# Fitting a helical minibinder to a CENP-V/GFA domain protein

How do you grip a surface where lysines and arginines sit among exposed backbone groups, an aspartate and a few aromatic rings? Polar groups that give up water need new partners, while nonpolar ones need a close fit. A site on a bacterial CENP-V/GFA domain-containing protein posed this problem for a 72-residue minibinder.

Target sequence: MHHTYRGACHCGRVTFELQAKLDYVMDCNCSVCRRGGALWHGTADQYLRILSGEEDLVLYQFHTRTAKHYFCKHCGIRPFSRPRLDPGKWVVNVRCIDEVDLAALPVRKFDGANWEIAAKALYAQRA

Starting binder: GLSPATKVALYMARLAVYEELMRRALESARAQLRAERGGGEPPEDEVNRLADERVDAIWRRVLPIFERLLAQ

Structure prediction before any mutation:
Amino acid sequence: MHHTYRGACHCGRVTFELQAKLDYVMDCNCSVCRRGGALWHGTADQYLRILSGEEDLVLYQFHTRTAKHYFCKHCGIRPFSRPRLDPGKWVVNVRCIDEVDLAALPVRKFDGANWEIAAKALYAQRA
Amino acid sequence: GLSPATKVALYMARLAVYEELMRRALESARAQLRAERGGGEPPEDEVNRLADERVDAIWRRVLPIFERLLAQ
Repeated sequence: MHHTYRGACHCGRVTFELQAKLDYVMDCNCSVCRRGGALWHGTADQYLRILSGEEDLVLYQFHTRTAKHYFCKHCGIRPFSRPRLDPGKWVVNVRCIDEVDLAALPVRKFDGANWEIAAKALYAQRA
Repeated sequence: GLSPATKVALYMARLAVYEELMRRALESARAQLRAERGGGEPPEDEVNRLADERVDAIWRRVLPIFERLLAQ
């Protein structure tokens, strides 16, 4: 069962709506994520709607450039991104959703620093 | 349905196909933008945006195929 959440970057320019069953968050330790501190929840493309501020997003890519790292150009917060793990899908920074009690959510680690091994293990769990 | 080993292989293939599409799109985008600039090196963010547009267009058609296979 999906619930509708509203979230925003810090300055409020980028806002979004997320339809999700928000039952856990993912803490990734890859070089970008360890510096940013986001807590991710992955979802299919249709479940995230950008309400405002799409023009204020800046795209950062590196390595294979498969992942799309978005941040607000004004406040630097990363509200959501396109993960390498699931091309065409979203990961949403649950820290940007004020109504969520983060202390109540399980945190799962994703070893993005050893990405290929971690991805294969996660795919095996899905299988 | 598909075996767990086959599903893992499909996830890995999906990743490999996407990354090869991106690699080729980056080469193509750089070449096009260089030609438009009279041979000058284009800004990397412009190359990335053009490549992403092209890959996203293809991926919208390809991703559902993988999703149907993985659902077996």

Every structure here was predicted and every binding outcome inferred from those models, with nothing measured. Each mutant was made from the template, meaning the best design up to that point, and compared with it.

## Helix 1 and the target's helix and loops

The thing to know about Y11W is that it weakened the predicted interaction. Y11, on the binder's first helix, lay against target Y123 and R126. Tryptophan kept both and reached target A127, while binder V8 and R14 picked up contacts with Y123. However, binder P4 lost A127, and binder E67 lost its salt bridge to target K89. The larger ring may have nudged the binder out of place, so that its new contacts came at a cost. Y11 stayed.

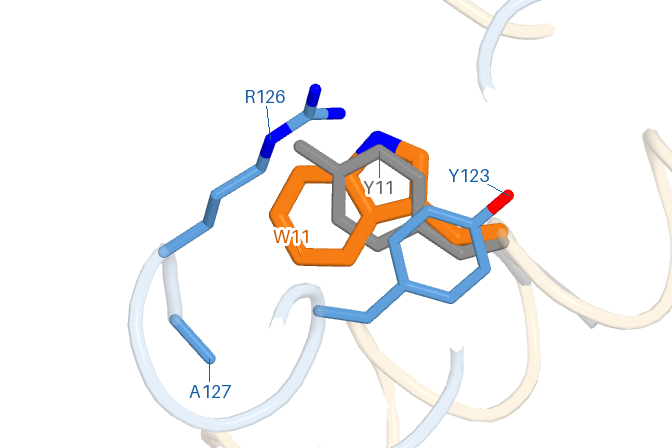
Y11W beside target Y123, R126 and A127, with the old side chain gray, the new one orange and target residues blue. These views use one predicted model apiece and draw its polar contacts as dashes; some don't hold up in repeat predictions, and the text doesn't count them.

The way I see it, R14H was a large loss for predicted binding. Binder R14 had formed a salt bridge with target D86 and a hydrogen bond to the backbone of L85, despite sitting near the target's positive K89 and R126. With histidine, the binder could not be placed reliably. Being shorter and mostly neutral, histidine probably could not supply the same bonds.

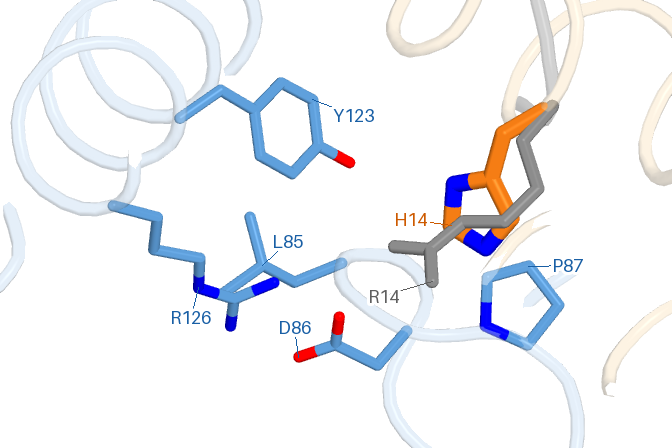
R14H overlaid on the template's pose, with target L85, D86, P87, Y123 and R126.

Against this target, the M22F mutant was predicted to bind about as well as the template. Binder M22 rested on target R65, and phenylalanine extended that contact to T66. Meanwhile, binder E19 lost its hydrogen bond to T66, and binder D52 gained a salt bridge with target K68. These changes may have cancelled out, and methionine was retained.

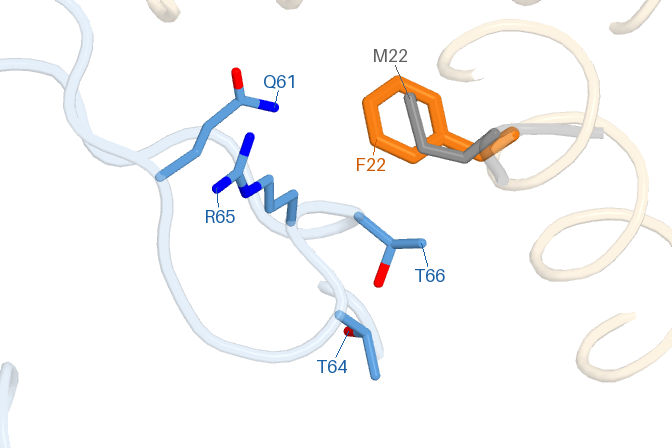
M22F with target Q61, T64, R65 and T66.

The main point about R14E is that it sharply weakened the modelled interaction. The binder adopted a different pose, in which glutamate merely leaned on target L85, without arginine's hydrogen bond or salt bridge. In the original pose, the reversed charge would have faced target D86. Nearby positive residues apparently could not make up for losing that partner.

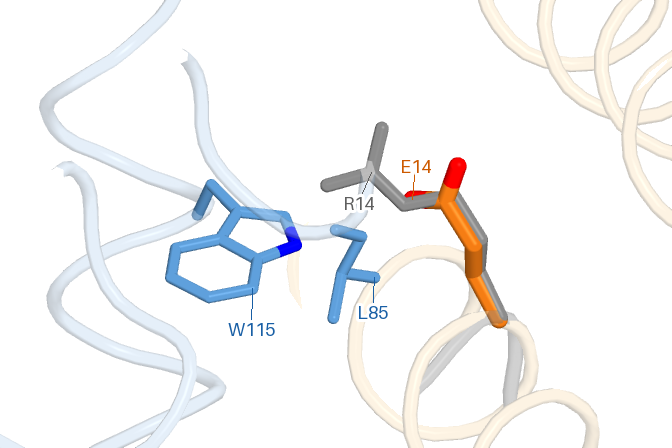
R14E with target L85 and W115, the template superimposed on the mutant.

As I read it, pairing E19D with E67A was a loss for computed binding. Aspartate at binder position 19 preserved the hydrogen bond to target T66 and the salt bridge with R84 but, one carbon shorter, no longer touched T64. On helix 2, alanine at 67 removed the salt bridge with target K89. Either substitution could have been responsible, and neither was carried forward.

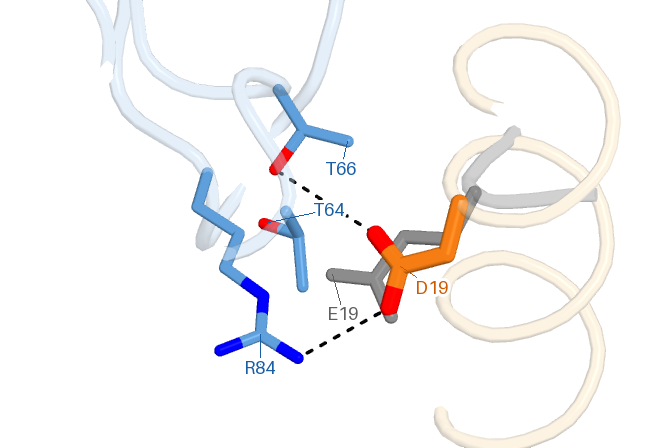
E19D with target T64, T66 and R84.

## Helix 2 along the target's loops

The N48E mutant was predicted to be a better binder than the template. Binder N48 had hydrogen-bonded to target R65. Glutamate formed a salt bridge with that arginine and also lay against both it and target Q61. The extra reach and negative charge plausibly suited R65, even though binder E44 already paired with it. This mutant became the template.

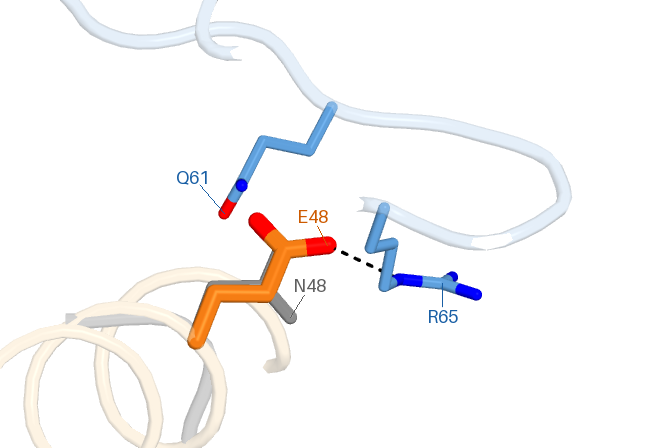
N48E with target Q61 and R65.

The thing to know about L63Y is that it greatly weakened predicted binding. Binder L63 had only grazed target P87 and G88, whereas tyrosine pressed against target D86 and hydrogen-bonded to it. Yet binder R14 and W59 lost their hydrogen bonds to the target backbone at L85 and P87, respectively. The bulky ring seemed to win its own contact by disturbing how its neighbours held the loop, and leucine stayed.

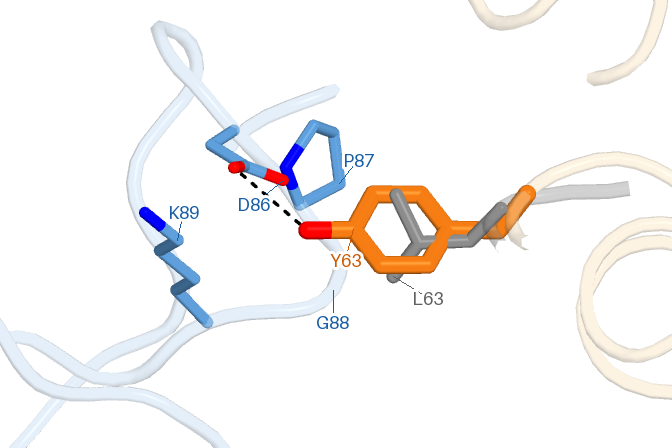
L63Y with target D86, P87, G88 and K89.

## Opposite the target's lysines

To my eye, M12E together with E67D was a gain for modelled binding. On helix 1, M12 had lain against target K120 and Y123. Glutamate kept the tyrosine contact and made a salt bridge with the lysine. On helix 2, the shorter aspartate at 67 maintained the bridge to target K89, and binder L63 settled against target G88 and K89. Better charge pairing or a closer fit at the loop could have helped, but the substitutions were not tested separately. Both entered the template.

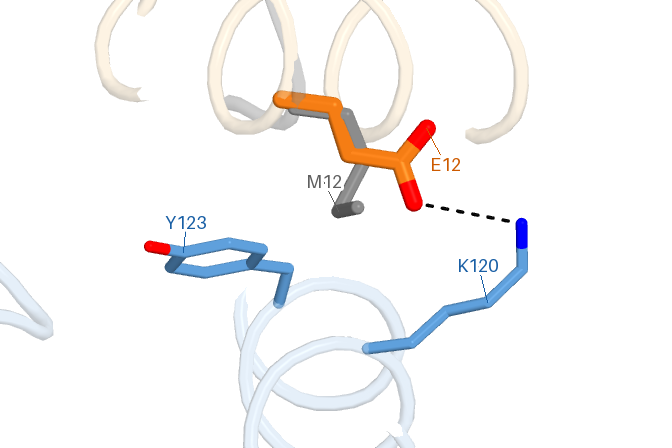
M12E with target K120 and Y123.

For this target, the D56T mutant was about as good a predicted binder as the template. On helix 2, threonine replaced aspartate's salt bridge to target K68 with a hydrogen bond. A neutral polar partner appeared sufficient for this lysine, a reminder that salt bridges vary in worth. The template kept D56.

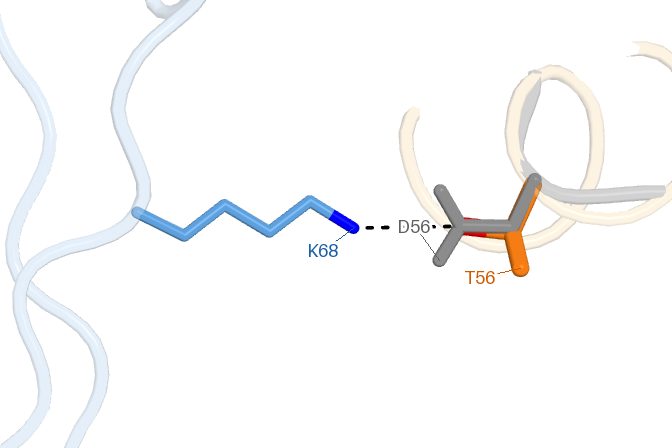
D56T with target K68.

## Around the target's R84 to P87 loop

What stood out about R14Y was how severely it weakened the computed interaction. No dependable pose emerged once arginine's bonds to target L85 and D86 were taken away. Tyrosine can donate a hydrogen bond, but it is rigid and uncharged. Together with histidine and glutamate, it suggested that this position needed arginine's combination of length, positive charge and hydrogen-bond donors.

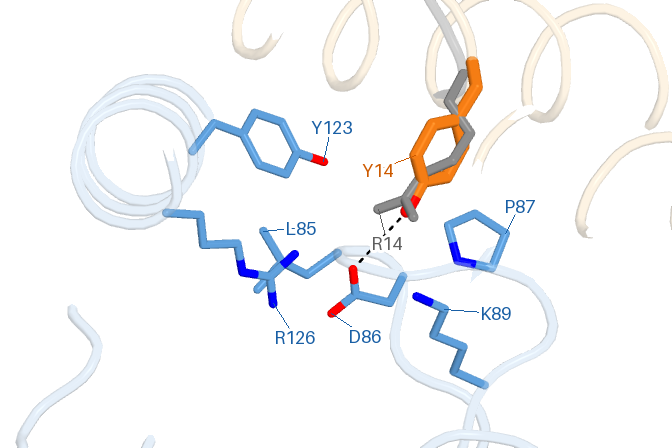
R14Y with target L85, D86, P87, K89, Y123 and R126.

The way I see it, E19W with D52L was a heavy loss for predicted binding. Binder E19 had engaged target T64, T66 and R84, while binder D52 had hydrogen-bonded to target Q61 and touched K68. The mutant could not be positioned with confidence, leaving no new contacts to interpret. Hydrophobic side chains may have crowded these polar groups or left them without partners, though the blame could not be assigned to either substitution.

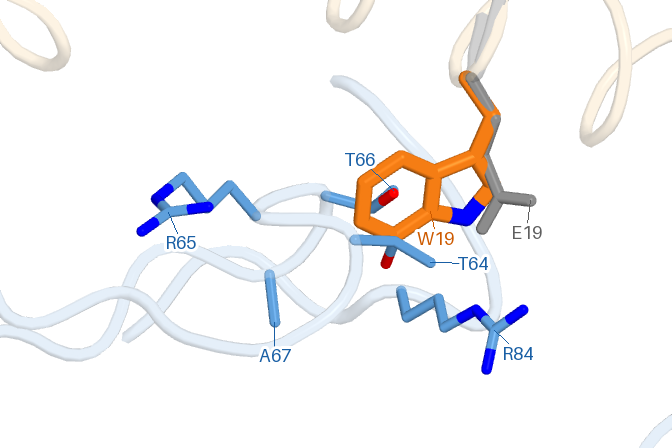
E19W overlaid on the template's pose, with target T64, R65, T66, A67 and R84.

Compared with the template, the W59D mutant was a far worse binder in the prediction. On helix 2, W59 had both covered target P87 and hydrogen-bonded to its backbone. Aspartate made no lasting contact, and although binder L63 now touched P87, binder R14 lost its bond to the target backbone and E19 lost target T64. Tryptophan offers a broad ring and an NH donor, and aspartate's lack of both probably loosened the hold on this loop.

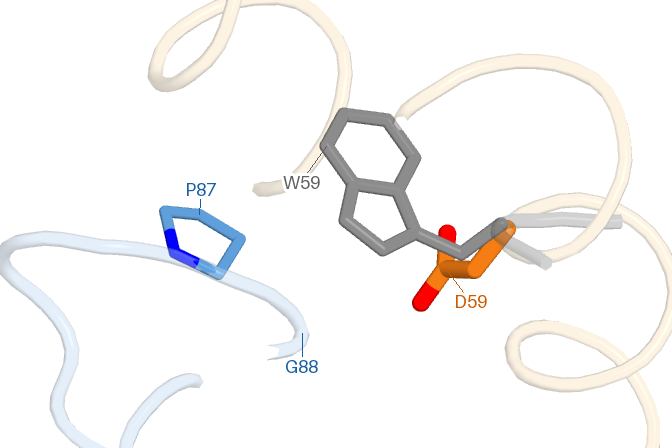
W59D with target P87 and G88.

## Facing target Q61 and K120

The thing to know about D52N is that it strengthened the predicted interaction. Asparagine on helix 2 kept aspartate's hydrogen bond to target Q61 and gave up the contact with target K68. The contacts did not explain the gain. One possibility is that a neutral amide was less costly to remove from water than a carboxylate. N52 joined the template.

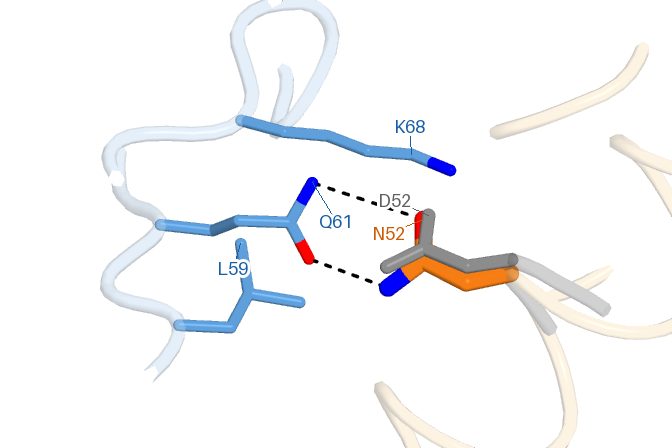
D52N with target L59, Q61 and K68.

In my reading, E12H was a non-event for modelled binding. Histidine on helix 1 lost glutamate's salt bridge but still rested against target K120 and Y123. That bridge therefore seemed dispensable, which argued against crediting it alone for the earlier gain from M12E with E67D. E12 remained.

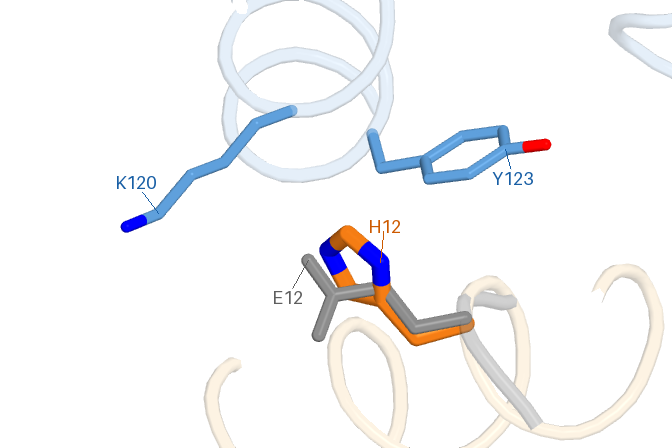
E12H with target K120 and Y123.

## Packing near target R65 and T66

Toward the target, the L26V mutant was expected to bind much as the template did. On helix 1, L26 had leaned on target R65, which the smaller valine only brushed, and binder R30 came close to that like-charged arginine. Neither change appeared to matter much, and leucine was kept.

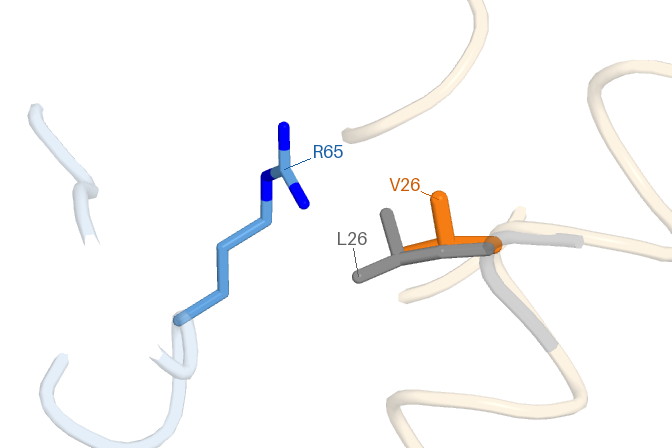
L26V with target R65.

The point about Y18F is that it left the predicted interaction essentially alone. Phenylalanine on helix 1 sat against target T66 and P87, as tyrosine had. The ring presumably did the work, with little help from the hydroxyl. The template retained Y18.

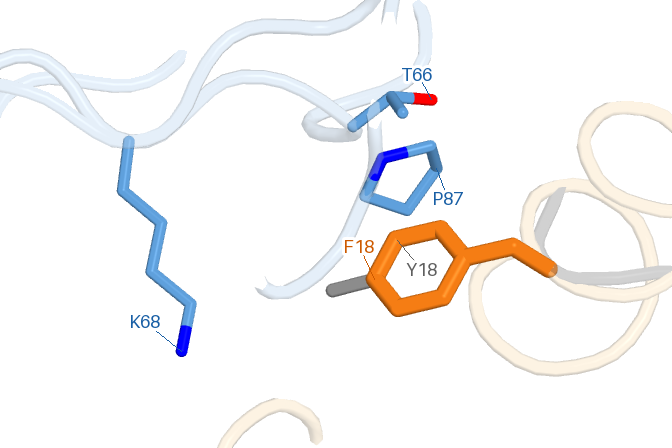
Y18F with target T66, K68 and P87.

## The whole interface

The best design carried M12E, N48E, D52N and E67D. It was predicted to bind far better than the starting design, and its interface was modelled with confidence.

Final binder: GLSPATKVALYEARLAVYEELMRRALESARAQLRAERGGGEPPEDEVERLANERVDAIWRRVLPIFDRLLAQ

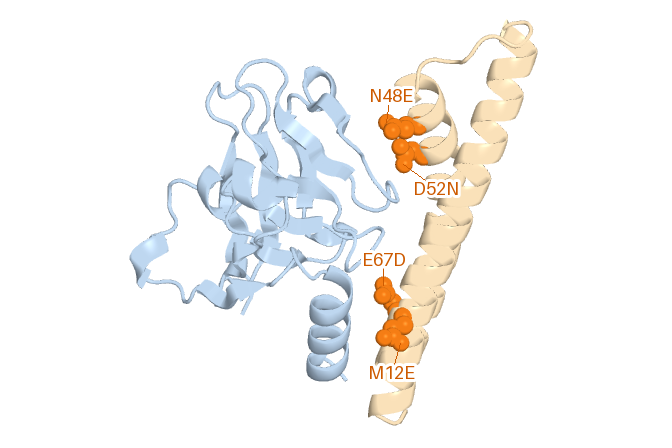
The final complex, with the target pale blue, the binder pale orange and side chains that differ from the start as orange spheres.

Above all, the predictions favored a binder that held the target's L85 to P87 stretch, with arginine at 14 for D86 and the L85 backbone, and tryptophan at 59 for P87. Around these anchors they favored glutamate at 48 opposite target R65 and a neutral amide at 52 opposite target Q61. Acids at 12, 19 and 67 complemented target K120, R84 and K89, although the separate roles of 19 and 67 remained unresolved and histidine served equally at 12.

Position 18 accepted either aromatic ring tried, 22 and 26 tolerated a change of hydrophobic side chain, and 56 accepted a neutral hydrogen-bonding one. The predictions disfavored replacing either anchor, enlarging Y11 or L63, shortening E19 while removing the acid at 67, and making 19 and 52 hydrophobic together.